A binder for the bacterial DUF4242 domain-containing protein faced a mixed chemical problem. The site was largely helical, and it set the small alanines A32, A35, A38 and A75 and the leucine L74 among polar and charged side chains, including R31, N34, Q39, E41, D70 and Q73. A partner had to cover the nonpolar surface without stripping water from polar groups and leaving them unsatisfied. All structures and outcomes described here came from a structure prediction model, not from measurement, and real binding may differ.

The target sequence was: MAQDGLQTFVIERPIPGVGSFPLARKEGISRASNAAIAQMEGKVEWVHSYLTEVGTVCIYRATDEGQIADHAQLAGAPLGPITAVDRVLPD

The starting design, an 87-residue minibinder, was: MSEFERDEAEVERWFRENRSPEEFEEYRRAASNIAAFARRKAEEEGGSEEEALERYRRLYAALLRQMGGEGASEELRRLIRRIAAAQ

The binder met the target through its second and third helices. On helix 2, E22 and E26 formed salt bridges with target R31, N33 lay against target L74, and I34 against target Q39. Binder F37 rested on target D70, Q73 and L74, while binder R40 and K41 both paired with that aspartate. On helix 3, R58 paired with target E41 and Q66 touched target A35. Each new design was made by substitutions in the incumbent, the best binder so far, and was compared with it.

Design 1 carried M67Y, which was predicted to be neutral. Neither the methionine nor the tyrosine at this helix 3 position kept a consistent contact with the target, so the aromatic ring apparently had little to offer here. The starting design remained the incumbent.

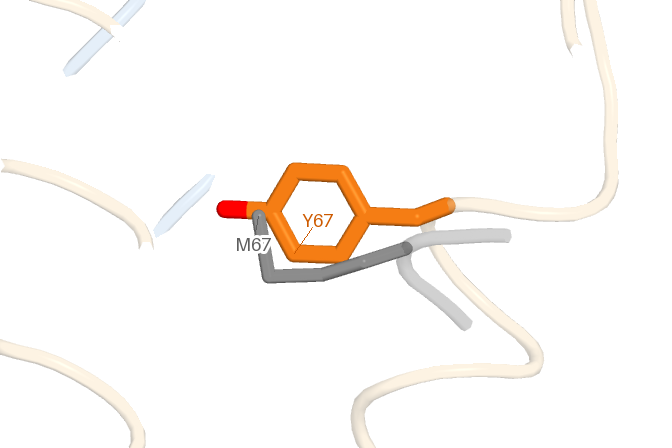
Binder substitution M67Y, with no target residue near enough to draw; in the close-ups, old side chains are gray, new ones orange and target residues blue. The close-ups each come from a single predicted structure, whose polar contacts are dashed; the description keeps to bonds found in a majority of the models.

Design 2 tested R40V, and the result was a large predicted loss. The arginine had formed a salt bridge with target D70 and had both hydrogen-bonded to and leaned against target Q73. With valine, the binder could no longer be placed reliably on the target. A short, uncharged side chain can supply neither polar interaction, which probably explained the loss. Because it was the only change, this result singled out R40 as important.

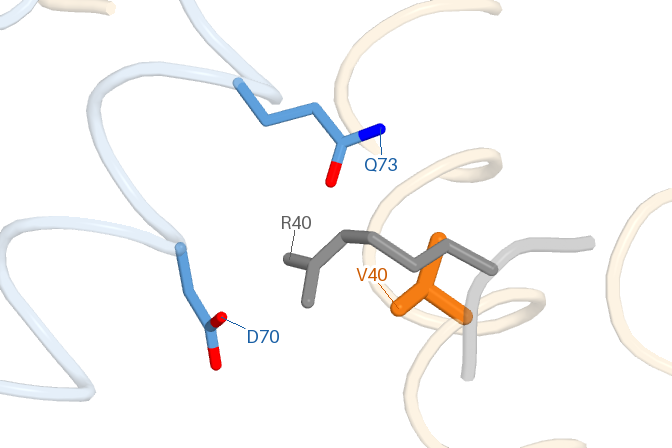
R40V overlaid on the incumbent's pose, with target D70 and Q73.

Design 3 combined I34L, F37I and R40M and was predicted to be strongly deleterious. No dependable binding arrangement emerged. All three replacements on helix 2 were hydrophobic, but methionine lacked the charge that had paired with target D70, and isoleucine lacked the broad ring that had covered target D70, Q73 and L74. Leucine also altered the shape presented to target Q39. Hydrophobicity alone seemed insufficient, although the three effects could not be separated.

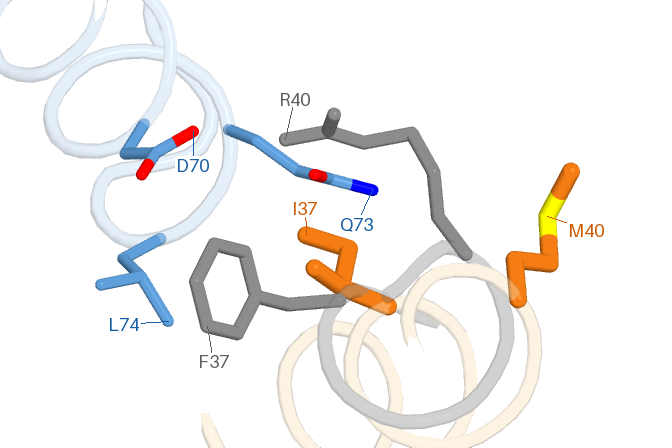
R40M and F37I overlaid on the incumbent's pose, with target D70, Q73 and L74.

In design 4, F37H, R40I and L63V gave a large predicted loss, again with no trustworthy placement. Histidine kept a ring at binder position 37, though a smaller and more polar one. Binder L63, on helix 3, had only grazed target A35 and Q39. Removal of the arginine might have sufficed to cause the loss, as in design 2, so little could be concluded about the histidine.

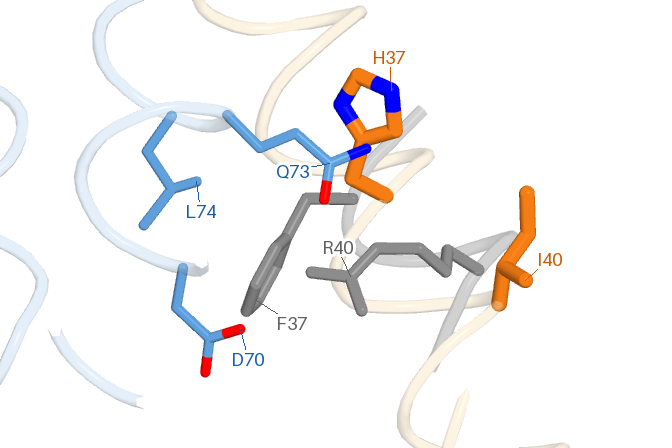
F37H and R40I overlaid on the incumbent's pose, with target D70, Q73 and L74.

Design 5 introduced N33D, R58K and L63E, a set predicted to be highly deleterious. The position of the binder became uncertain. Aspartate put a charge where asparagine had rested on target L74, and glutamate put another at the margin of target A35 and Q39. Lysine preserved the charge that had paired with target E41, but with less reach. The cost of burying carboxylates without partners was one plausible explanation.

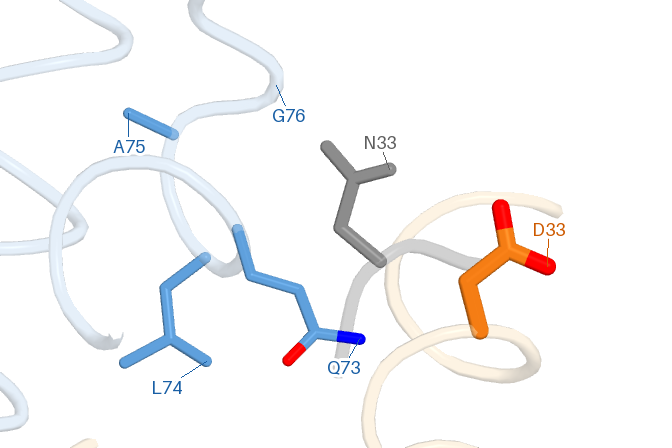
N33D overlaid on the incumbent's pose, with target Q73, L74, A75 and G76.

Design 6, with E26L, F37T and R58K, also brought a large predicted loss and yielded no reliable complex. Leucine could not replace the salt bridge from binder E26 to target R31, and threonine was much too small to cover what phenylalanine had covered around target L74. Either change, or the altered partner for target E41, could have contributed. The starting design was still the incumbent.

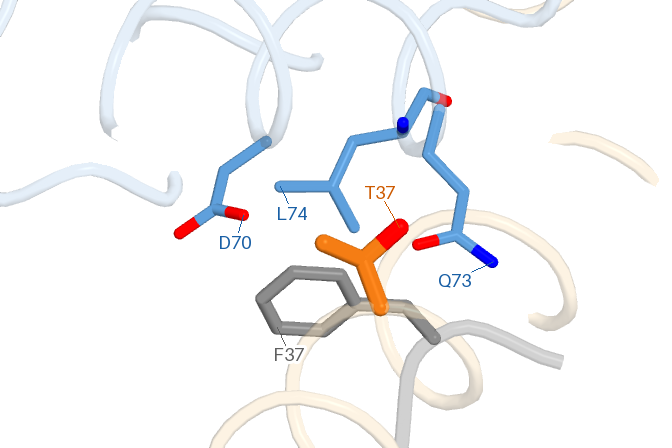
F37T overlaid on the incumbent's pose, with target D70, Q73 and L74.

The single substitution in design 7, E74P, produced a predicted gain. Binder position 74, in helix 4, had no persistent contact with the target before or after, so the contacts did not explain the result. Proline restricts the backbone and is often accommodated at the start of a helix, where this residue lay, so it may have steadied the binder's own fold. Design 7 became the incumbent.

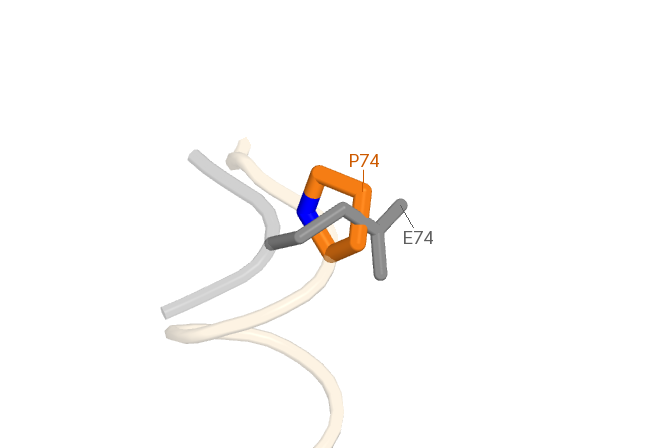
E74P in the binder, with no target residue near enough to draw.

Design 8 added A30L, A62T and M67Y, which together were predicted to be beneficial. On helix 2, L30 reached target A32, where the alanine had made no lasting contact. On helix 3, T62 kept the contact with target Q39 and extended it to target A38, while binder Q66 lost its own contact with A38. Y67 still had no regular partner. Larger side chains at positions 30 and 62 plausibly filled space over the target's small alanines, but neither was tested alone. All three substitutions passed into the new incumbent.

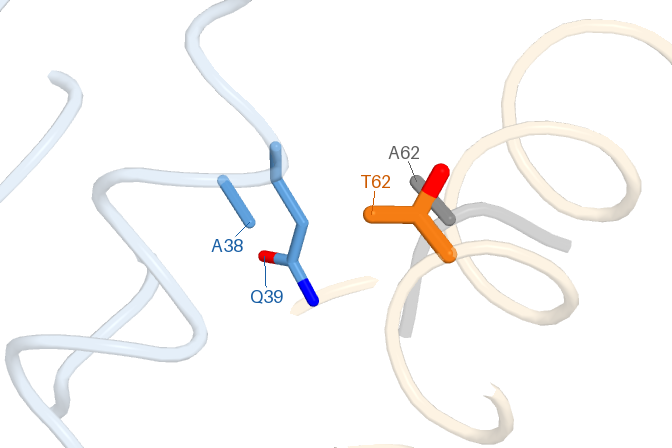
A62T with target A38 and Q39.

For design 9, the substitutions E26M, A36Y and F37T meant a large predicted loss. The model found no convincing way to seat the binder. Methionine removed a charged partner of target R31, and threonine again took the ring away from target D70, Q73 and L74. Binder A36 had merely brushed target Q73, and a tyrosine there evidently did not make up for the other changes, and may have added crowding.

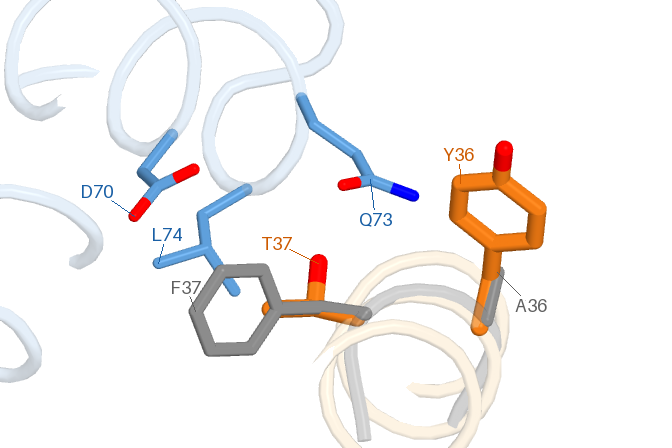
F37T and A36Y overlaid on the incumbent's pose, with target D70, Q73 and L74.

Design 10 carried E26D, F37Q and R58E and was predicted to be severely deleterious, with no well-supported pose. Aspartate kept the charge facing target R31 but shortened its reach, and glutamine replaced the ring on target L74 with a polar amide. R58E placed an acid opposite target E41, presumably turning attraction into repulsion.

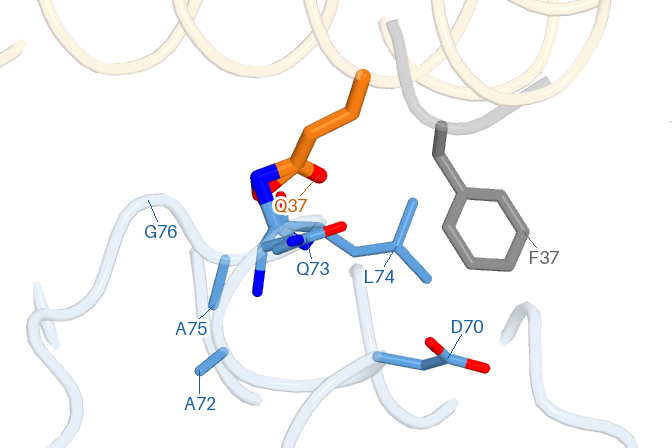
F37Q with nearby target residues, including D70, Q73 and L74.

A large predicted loss followed E26K, N33G and R58Q in design 11. In the incumbent, binder N33 both lay against target L74 and hydrogen-bonded to its backbone. Glycine has no side chain for either role and tends to weaken helices. Lysine set a positive charge opposite target R31, and glutamine gave up the salt bridge to target E41. The docking was unreliable, and any of these changes might have been responsible. Design 8 remained the incumbent.

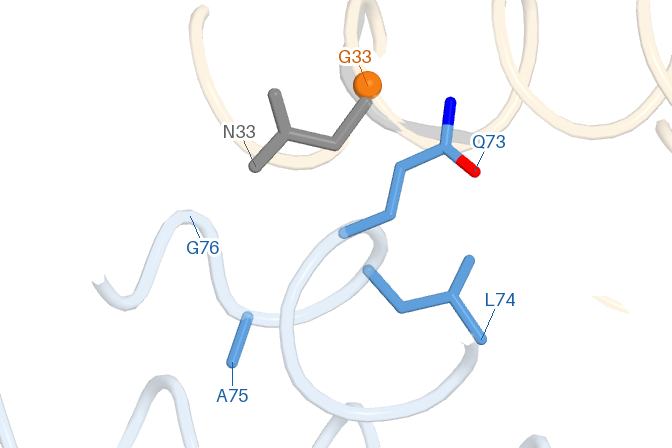
N33G overlaid on the incumbent's pose, with target Q73, L74, A75 and G76.

Design 12 brought together T62V, Q66E and S73D for a predicted gain. Valine touched target A38 and Q39 as threonine had, but offered a methyl group in place of a hydroxyl, which may have suited the alanine better. Binder E66 kept the contact with target A35 and added target N34, while binder D73, in a loop, made no sustained contact, like the serine before it. A backbone hydrogen bond also appeared between binder L59 and target Q39. The pattern suggested a closer fit of helix 3, without showing which substitution caused it. This design became the incumbent.

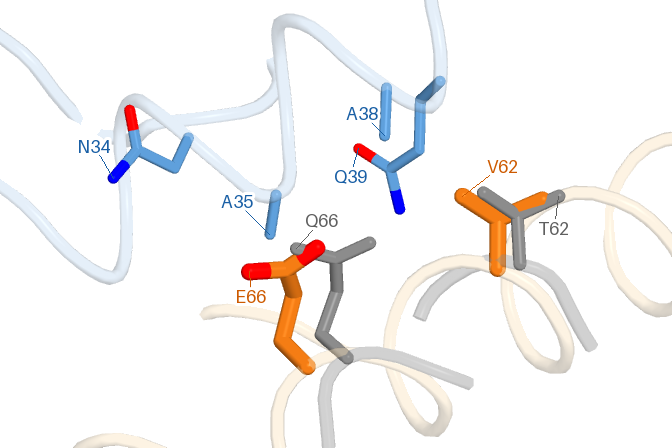
T62V and Q66E with target N34, A35, A38 and Q39.

Design 13 contained F15A, R28L and I34V and was predicted to be deleterious. Binder I34 had sat against target Q39, whereas the shorter valine only skimmed target Q39 and L74. Positions 15 and 28 stayed clear of the target, although removing a phenylalanine from helix 1 could have loosened the binder's fold. A new contact between binder E66 and target A38 did not offset the loss.

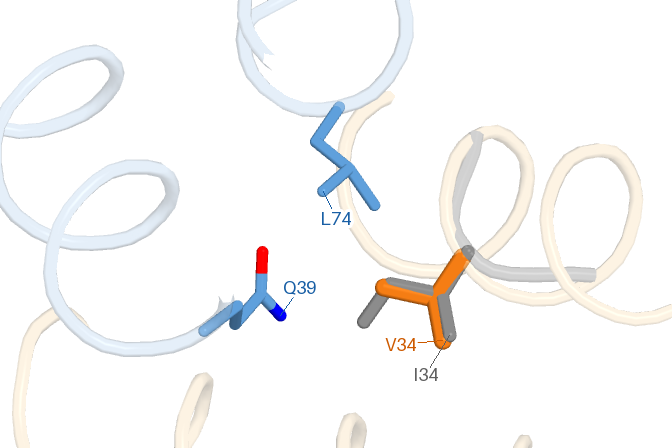
I34V with target Q39 and L74.

In design 14, F15A, V62T and A86G led to a predicted loss. Threonine touched the same target residues as valine, A38 and Q39, and binder E66 again reached target A38, so the contacts offered no clear explanation. The result was consistent with a preference for valine at position 62. However, F15A was shared with design 13, and glycine may have weakened the end of helix 4, so effects away from the interface were also possible.

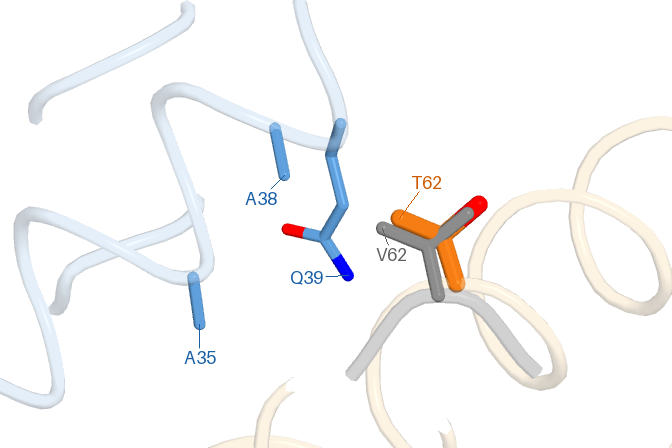
V62T with target A35, A38 and Q39.

Design 15 made the substitutions F37S, L59T and V62Y, which were predicted to be strongly deleterious. No credible pose remained. Serine removed most of the surface that had met target D70, Q73 and L74, and threonine shortened the side chain lying on target Q39. Tyrosine was probably too bulky for the space over target A38 and Q39, which had accepted threonine and valine.

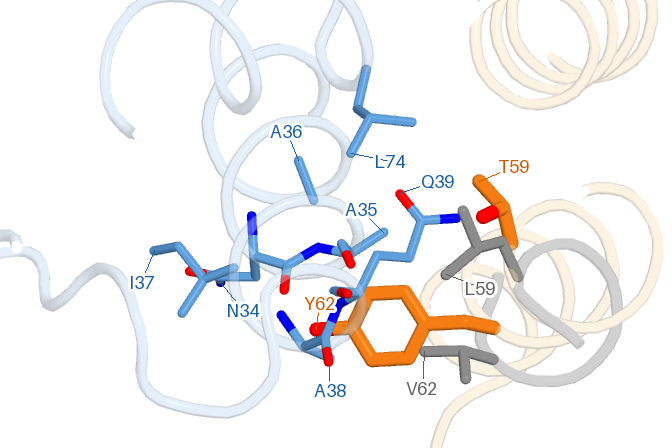
V62Y and L59T overlaid on the incumbent's pose, with nearby target residues including A35, A38 and Q39.

With L30W, N33W and E66F, design 16 suffered a large predicted loss. In the incumbent, L30 lay on target A32 and A75, N33 bonded to the backbone of target L74, and E66 met target N34 and A35. With large aromatic groups at all three positions, the binder had no secure placement. The rings may have held the helices apart, and tryptophan was unlikely to reproduce the asparagine's hydrogen bond.

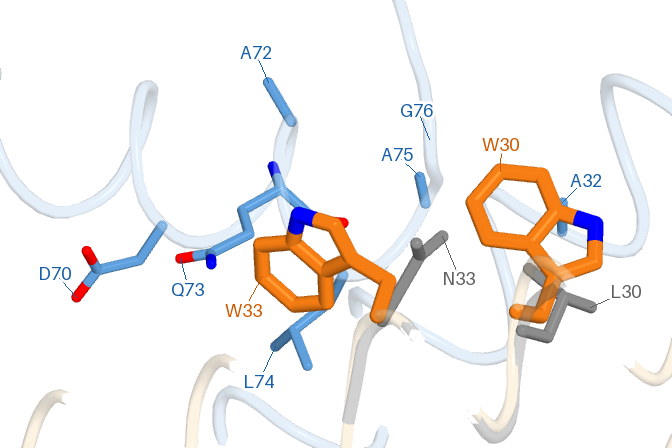
N33W and L30W overlaid on the incumbent's pose, with nearby target residues including A32, L74 and A75.

Design 17 combined S32R, L59A and Y67F, and the outcome was a large predicted loss. Binder position 32 had no stable target contact with either side chain. A59 retained both the backbone hydrogen bond and the contact with target Q39, and F67 lay against target R31, as Y67 did in the incumbent. The salt bridge between binder R58 and target E41, however, disappeared. Trimming the neighboring leucine may have shifted that part of helix 3, but the cause was not isolated.

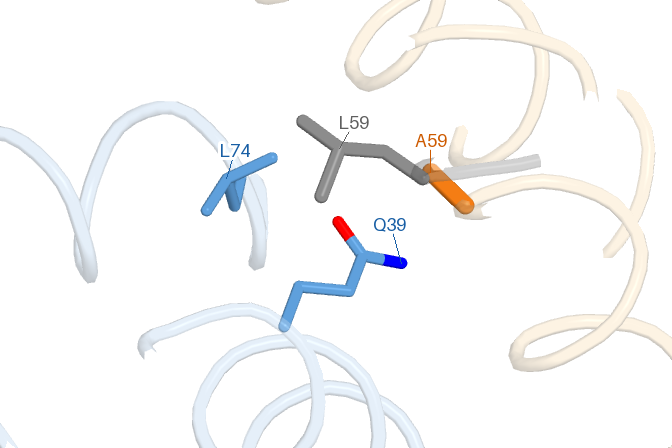
L59A with target Q39 and L74.

The best binder overall was design 12, which carried A30L, A62V, Q66E, M67Y, S73D and E74P relative to the start. It represented a large predicted gain, and its interface was modelled with confidence.

Its sequence was: MSEFERDEAEVERWFRENRSPEEFEEYRRLASNIAAFARRKAEEEGGSEEEALERYRRLYAVLLREYGGEGADPELRRLIRRIAAAQ

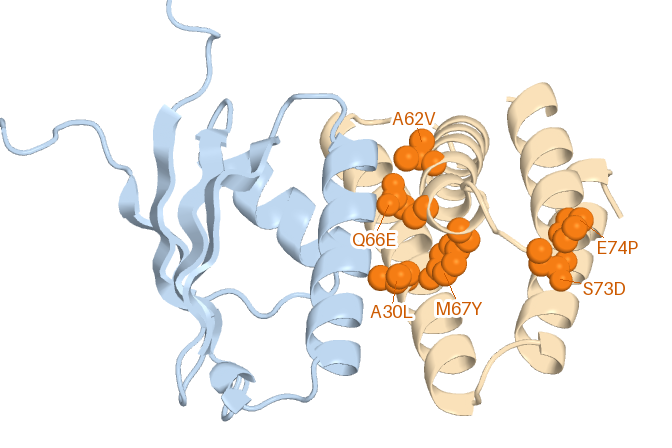
The final complex, with the target in pale blue, the binder in pale orange and the side chains that differ from the start as orange spheres.

The predictions favored a binder with closely fitted nonpolar side chains and complementary charges around them. The clearest requirement was a long, positive R40 engaging target D70 and Q73, accompanied by binder K41 at the same aspartate. The favored design also kept an acidic E26 opposite target R31, a basic R58 opposite target E41, the aromatic F37 over target D70, Q73 and L74, and the small amide N33 at the backbone of target L74. The evidence for positions 26, 33, 37 and 58 came only from combined substitutions.

Around the target's alanines and Q39, the predictions favored aliphatic residues of moderate size: binder L30 on target A32 and A75, I34 and L59 on target Q39, and V62 on target A38 and Q39. Binder E66 against target N34 and A35, and Y67 against target R31, completed the interface, while P74 helped without touching the target. The predictions disfavored designs that removed or reversed the paired charges, replaced F37, shortened I34 or L59, or forced large rings into binder positions 30, 33, 62 and 66.